Side-chain changes in a nanobody against a DUF3597 protein

The target is a DUF3597 domain-containing protein from Pseudomonadota: MDVVGKLEDLAARHPEKLNWKTSIVDLLKLLDLDSSPQARKELAGELGCPPEKMGDSAQMNTWLHKAVLQKLAENGGNVPPELLH

The starting binder is a nanobody of 121 residues: EVQLLESGGGLVQPGGSLRLSCAASGFFFFLFYMSWVRQAPGKGPEWVSGISRVGDRTYYADSVKGRFTISRDNSKNTLYLQMNSLRAEDTAVYYCARSSSYSGGREIDYRGQGTLVTVSS

Folding the sequences together gives this model.
Amino acid sequence: MDVVGKLEDLAARHPEKLNWKTSIVDLLKLLDLDSSPQARKELAGELGCPPEKMGDSAQMNTWLHKAVLQKLAENGGNVPPELLH
Amino acid sequence: EVQLLESGGGLVQPGGSLRLSCAASGFFFFLFYMSWVRQAPGKGPEWVSGISRVGDRTYYADSVKGRFTISRDNSKNTLYLQMNSLRAEDTAVYYCARSSSYSGGREIDYRGQGTLVTVSS
């Protein structure tokens, strides 16, 4: 099962409707990860977010969403290129 | 569903060594901080060791520092604890534990059933 298939399956079972394809908060919730502002900033730093994006929540979140999907693809499956832009 | 299954416990003499393993499934293991927690008979749980998502940072309670080594293999979804120079006070049930955020692996949301380690002559 590819990454998208796994995430769709998790989303179908999740008690909240999570817009994980577009929201980093919802993606992290789907993955059982802390989605708080502090946790997102920490994770972005760990994944190598450029310093110029760390100061703007919207830029950081957009970058982080792509980075998490890319990490999932690297560790167990395929992710459509459309989700990595 | 999240599953954490510990193994490698047993009876060992003081000064001996054991290696614990924890097989993880039902979640994306590489995204989580992991830890070991132990509970001696009649006592509360004690955090023992934690490890970062990649495994590049490790953390230890003072009581085990220098004797225990935590490690992980993300390709095998497995967490390890190498325990050397064991003492009677290390006797406990050892639990594999998952954390959803950075705190050195101390904020635990799931733990396994545990594996018993007995250090006795």
């Amino acid at each position: 099962m590819d990454v998208v298939g796994k995430l769709e399956d998790l989303a179908a079972r999740h008690p909240e409707k999570l817009n994980w394809k577009t929201s980093i908060v919802d993606l992290l919730k789907l993955l059982d990860l802390d989605s708080s502002p502090q946790a997102r900033k920490e994770l972005a730093g760990e994944l190598g977010c450029p310093p110029e994006k760390m100061g703007d929540s919207a830029q950081m979140n957009t970058w982080l969403h792509k980075a998490v999907l890319q990490k999932l693809a690297e560790n167990g499956g395929n992710v459509p290129p459309e989700l990595l832009h | 569903e999240v599953q954490l299954l510990e193994s490698g416990g047993g009876l060992v003499q003081p000064g001996g060594s054991l290696r614990l393993s924890c097989a993880a499934s039902g979640f994306f293991f590489f995204l989580f901080y992991m830890s070991w927690v132990r509970q001696a008979p009649g006592k509360g749980p004690e955090w023992v060791s934690g490890i970062s998502r990649v495994g590049d940072r490790t953390y230890y309670a003072d009581s085990v520092k220098g004797r225990f080594t935590i490690s992980r293999d993300n390709s095998k979804n497995t967490l390890y604890l190498q325990m050397n120079s064991l003492r009677a006070e290390d006797t406990a049930v050892y639990y594999c534990a998952r954390s959803s955020s950075y705190s050195g692996g101390r904020e635990i949301d799931y733990r396994g059933q545990g594996t018993l380690v007995t250090v006795s002559s």

The site has a largely nonpolar part, formed by target L31, L33 and L72 and bordered by K71 and N75. Its acidic part comprises target D32 and D34 in a loop, and E42 and E46 on a helix that also bears L43. The nanobody meets the nonpolar part mainly with CDR1, while all three CDRs reach acidic residues. Numbering is sequential along each chain and follows no antibody scheme.

Nothing here is measured; all structures and effects on binding are computed. Each mutant is made from, and compared with, the baseline, meaning the best design so far.

1. The F30Y/Y102N mutant's predicted affinity is about the same as that of the starting design. In CDR1, tyrosine 30 lies against target K71, L72 and N75 just as phenylalanine does. In CDR3, N102 keeps the contact with target E42 and adds a hydrogen bond to it, while binder L31 loses touch with target L31. These differences may offset one another, and neither change is kept.

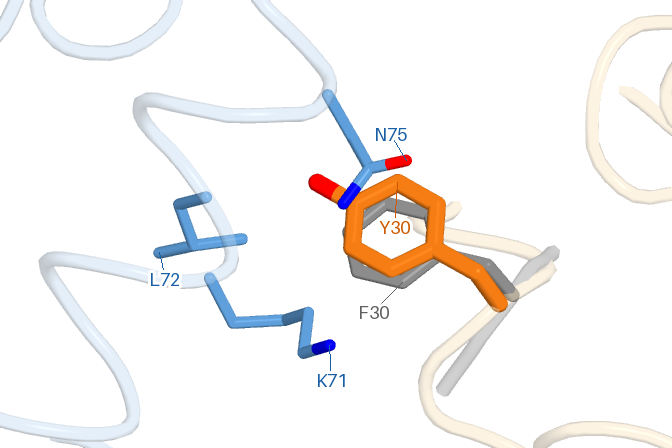
F30Y beside target K71, L72 and N75, with the old side chain gray, the new one orange and target residues blue. Each close-up shows one of several predicted models, with close polar atoms joined by dashes; the text goes by what most predictions agree on, which may be fewer bonds.

2. The F32Y/R98Q mutant is expected to lose affinity. In the baseline, F32 of CDR1 rests on target D32 and L33, and R98 of CDR3 forms a salt bridge with the same aspartate. The mutant cannot be placed reliably, but glutamine lacks the charge for that bridge, and the tyrosine hydroxyl may be costly to bury.

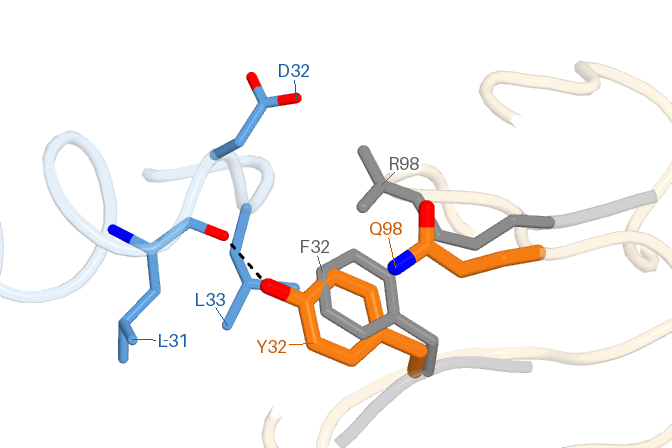
F32Y/R98Q with target L31, D32 and L33.

3. The modelled effect of F32P/Y33R is a large reduction in binding. Binder Y33 ordinarily lies against target E46 and hydrogen-bonds to it. Arginine might seem a good partner for that glutamate, yet no dependable complex emerges. Both aromatic rings are gone, and proline may also distort the CDR1 backbone.

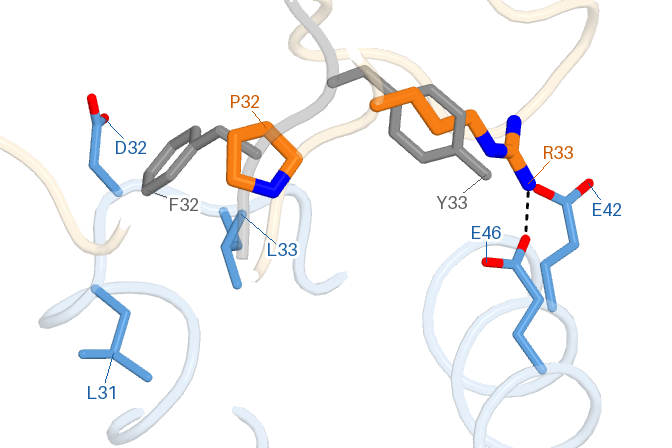
F32P/Y33R with target L31, D32, L33, E42 and E46.

4. F32I/S100D greatly weakens predicted affinity. Binder F32 and S100, the latter in CDR3, both touch target L33 in the baseline, and the arrangement of their replacements is uncertain. Branched isoleucine may fit poorly where a flat ring sits, and aspartate would bring negative charge toward a target loop already carrying D32 and D34.

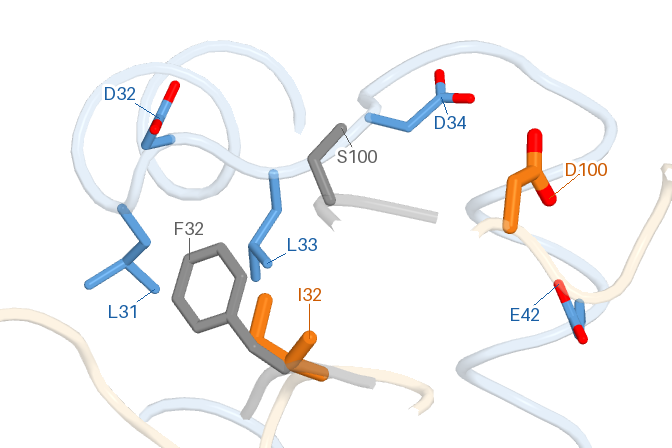
F32I/S100D with target L31, D32, L33, D34 and E42.

5. For R98H/Y102K, computed affinity is lower than the baseline's. The original residues supply the salt bridge to target D32 and a contact with target E42. The new contacts are unresolved, but histidine is shorter than arginine and mostly neutral, so the bridge is probably lost. Any attraction between the lysine and the acidic helix seems too small to compensate.

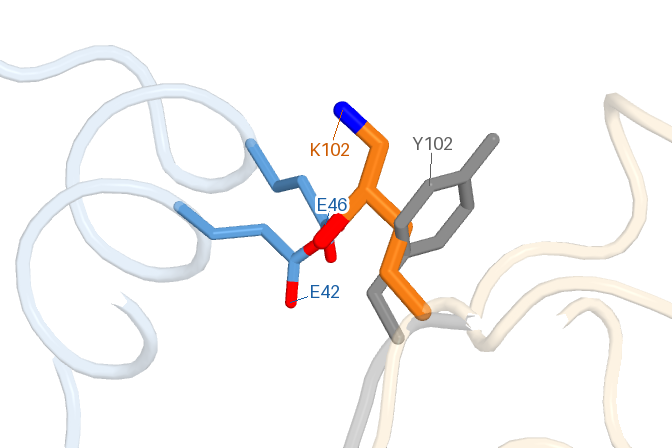
Y102K with target E42 and E46.

6. The L31Y/R53N mutant is predicted to lose much of its affinity. Binder L31 normally nestles against target L31 and L33, while R53 of CDR2 lies on target L43 and pairs with E46. With no trustworthy structure for the mutant, the reasons are inferred: tyrosine may crowd the leucines, and asparagine has neither the reach nor the charge of arginine.

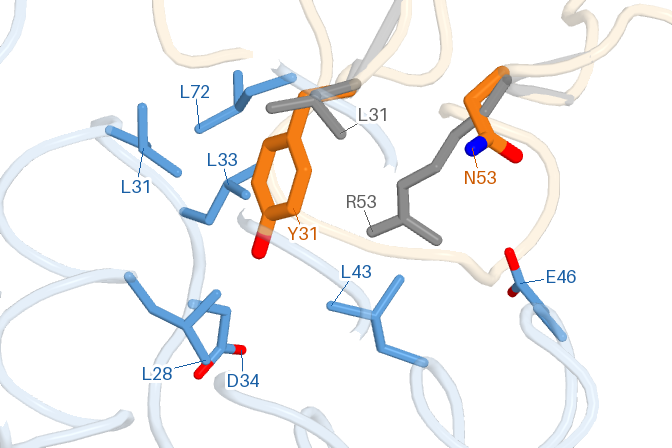
L31Y/R53N laid onto the baseline pose, with target L28, L31, L33, D34, L43, E46 and L72.

7. With R53Y/S101A, modelled binding is sharply reduced, and the nanobody has no well-defined position. Tyrosine offers bulk at position 53 but cannot reproduce the salt bridge to target E46. Alanine removes the hydroxyl from a CDR3 serine that touches target D34. The lost charge is a plausible cause, although the two changes are not separated.

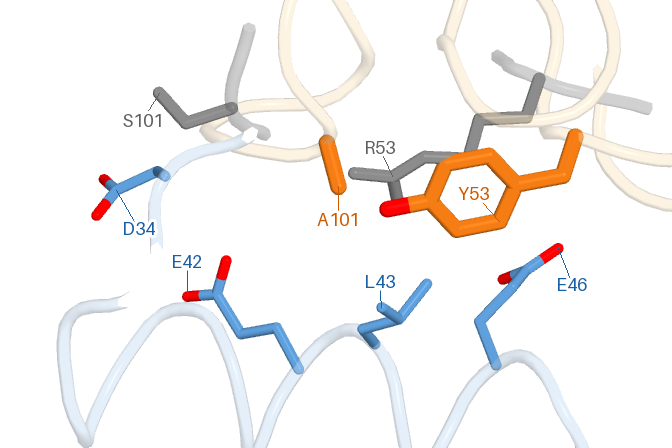
R53Y/S101A with target D34, E42, L43 and E46.

8. S101R/Y102G improves predicted affinity. Where serine only touches target D34, R101 lies against D34 and A39 and forms salt bridges with both D34 and E42. G102 gives up the tyrosine's packing on target E42 and merely grazes E42 and E46. A long cation suits the space between two carboxylates, and glycine may help the loop position it. This mutant becomes the baseline.

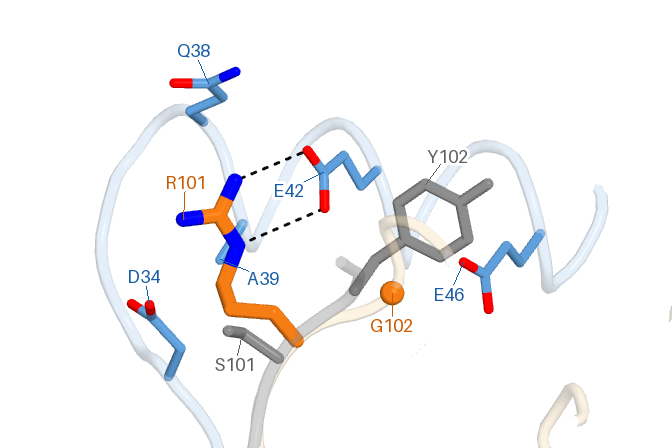
S101R/Y102G with target D34, Q38, A39, E42 and E46.

9. The computed affinity of F30D/R101S is lower than that of the new baseline. D30 makes a salt bridge to target K71 and a hydrogen bond to N75, but the ring's packing on those residues and L72 disappears. S101 retains only a contact with target D34, and binder L31 parts from target L31. The new polar bonds apparently do not repay these combined losses.

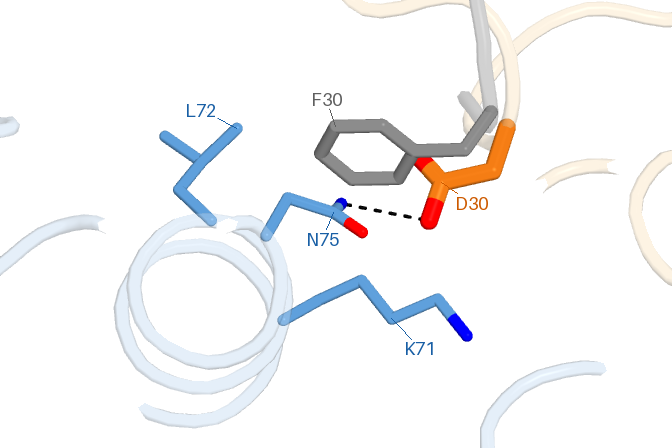
F30D with target K71, L72 and N75.

10. The F30M/G102Y mutant is expected to bind less tightly. Methionine reaches target L72 and N75 but, unlike phenylalanine, misses K71, and the restored Y102 finds no lasting partner. Binder L31 gains a contact with target L72, and binder S100 a hydrogen bond to the backbone of target D34. The decline despite these gains suggests that a ring is preferred at 30, a small residue at 102, or both.

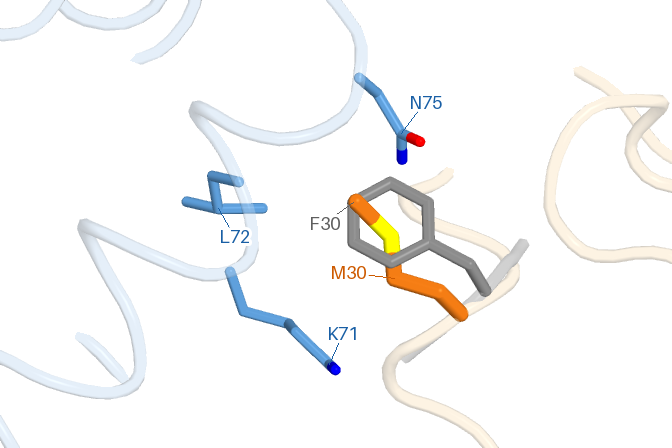
F30M with target K71, L72 and N75.

11. The effect of R57Y/R101N is an improvement in modelled binding. Position 57 in CDR2 makes no persistent target contact with either side chain. N101 trades the arginine's salt bridges for a hydrogen bond to target D34, on which it still rests. Target E46 gains packing from binder R53, but loses binder Y33 and has the like charge of binder D56 nearby. The contacts do not explain the gain. Both changes are carried forward.

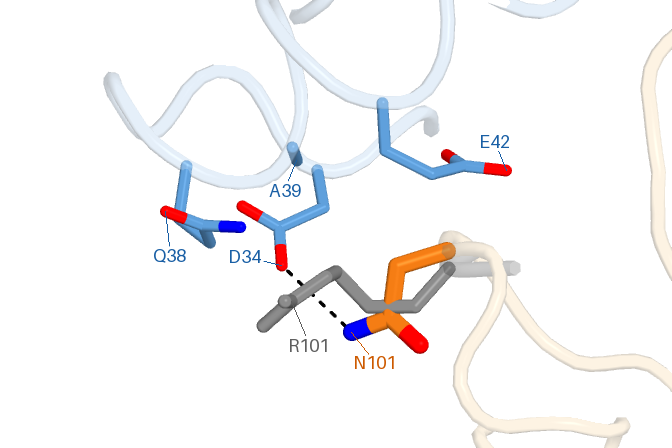
R101N with target D34, Q38, A39 and E42.

12. L31M/G102S strengthens predicted binding. Flexible M31 keeps the leucine's contact with target L33 and extends to K71. Where glycine only brushes target E42, S102 packs against it and hydrogen-bonds to E46. Binder Y33 recovers its packing and hydrogen bond with that glutamate, binder D56 is no longer close to it, and R53 stops packing on it but keeps the salt bridge. Better reach and hydrogen bonding may both contribute, and this mutant becomes the baseline.

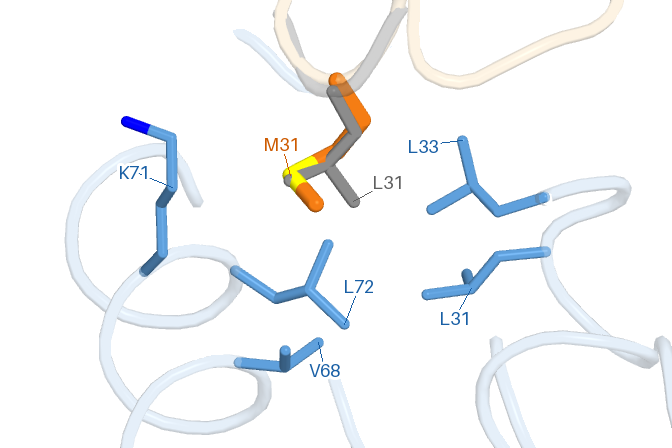
L31M with target L31, L33, V68, K71 and L72.

13. For F30D/M31E, computed affinity is far below the baseline's. The two original CDR1 side chains together cover target L33, K71, L72 and N75, and no credible binding mode is found for their replacements. Although the target lysine offers a countercharge, stripping water from two carboxylates to set them among leucines probably costs much more than it returns.

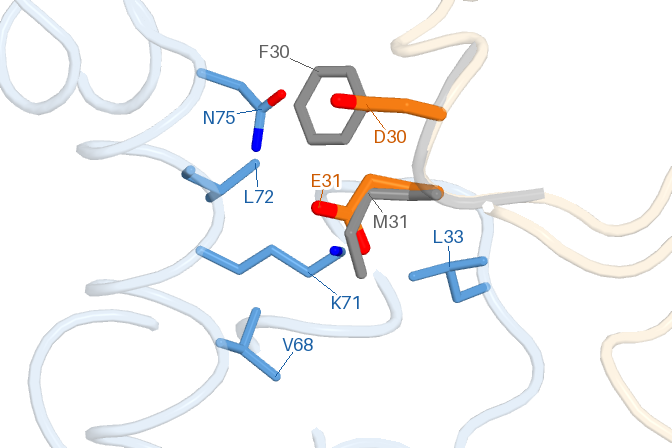
F30D/M31E laid onto the baseline pose, with target L33, V68, K71, L72 and N75.

14. The R53N/R98N mutant is predicted to suffer a large loss of affinity. The arginines bridge to target E46 and D32 respectively, tying the nanobody to both the helix and the loop. The mutant's placement is uncertain, as might be expected when short, neutral amides replace both charged anchors.

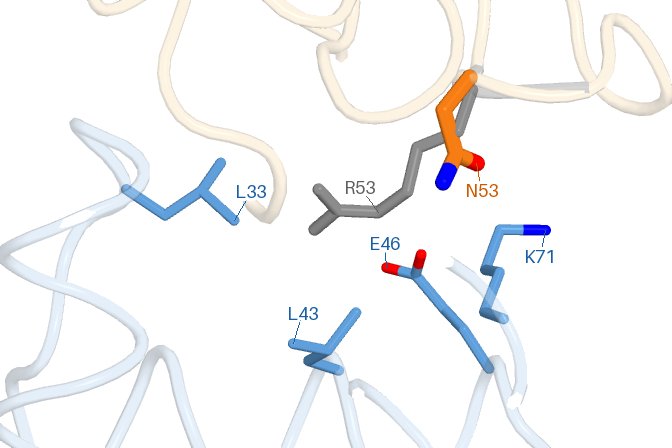
R53N laid onto the baseline pose, with target L33, L43, E46 and K71.

15. With F32G/R53G, modelled binding is greatly reduced, and no reliable complex is obtained. Glycine leaves nothing to replace the ring on target D32 and L33, or the arginine on target L43 and E46. It may also loosen CDR1 and CDR2.

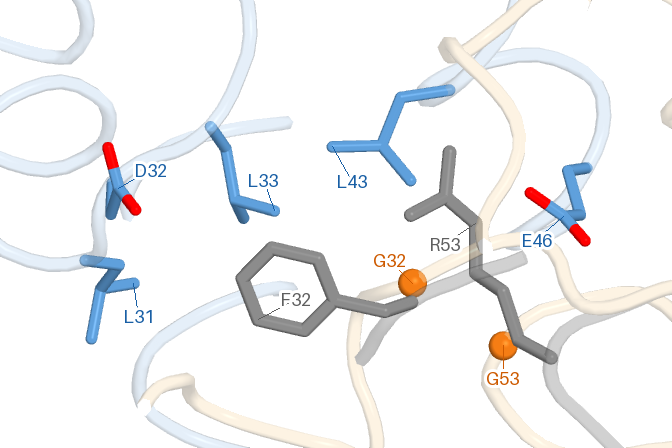
F32G/R53G with target L31, D32, L33, L43 and E46.

16. G26N/F32M weakens predicted affinity. Position 26 in CDR1 has no stable target contact before or after, and M32 touches target D32 and L33 as phenylalanine does, so the contacts alone give no reason. A rigid ring may fit better than a flexible chain, or the loop may depend on glycine at 26. The baseline stands.

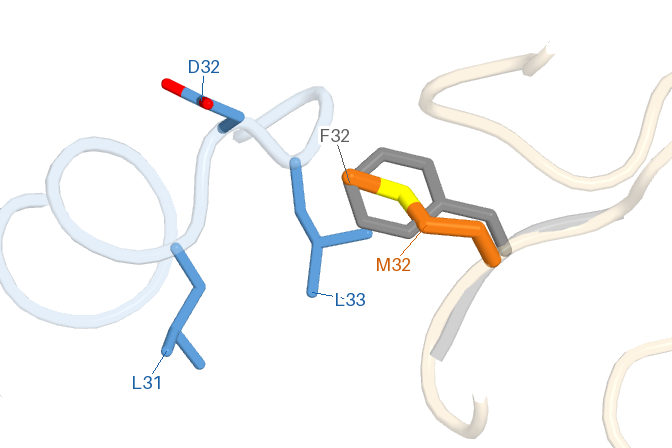
F32M with target L31, D32 and L33.

The best design of the series is mutant 12: EVQLLESGGGLVQPGGSLRLSCAASGFFFFMFYMSWVRQAPGKGPEWVSGISRVGDYTYYADSVKGRFTISRDNSKNTLYLQMNSLRAEDTAVYYCARSSNSSGGREIDYRGQGTLVTVSS

It differs from the start by L31M/R57Y/S101N/Y102S, and is predicted to bind far better, with a confidently modelled interface.

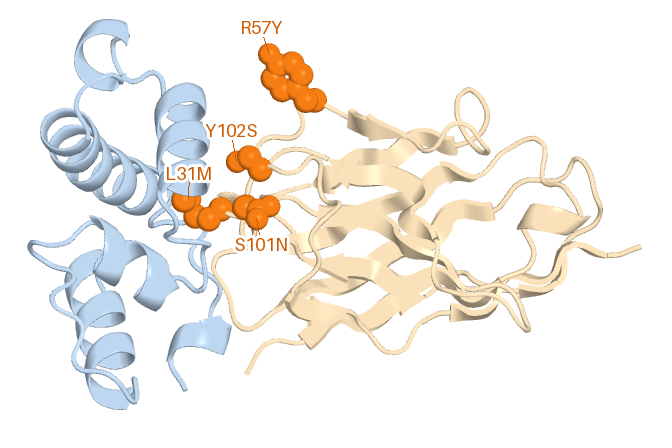
The final complex, with the target pale blue, the binder pale orange and side chains that differ from the start as orange spheres.

For this target, the predictions favor a hydrophobic CDR1 supported by two arginines. Binder F28, F30, M31 and F32 cover the surface around target L31, L33, K71 and L72. Tyrosine appears tolerable at 30, whereas every mutant lacking F32 fares worse. So does every mutant lacking R53 or R98, the partners of target E46 and D32. Because the changes come in pairs and F28 is never varied, these individual roles remain inferences.

Along the acidic edge, the predictions favor neutral hydrogen-bonding residues: binder Y33 and S102 for target E46, and binder N101 and the backbone of S100 for target D34. Arginine is compatible with position 101 but is not required. The features to avoid are acidic side chains at binder positions 30, 31 and 100, loss of the ring at 32, and loss of positive charge at 53 or 98.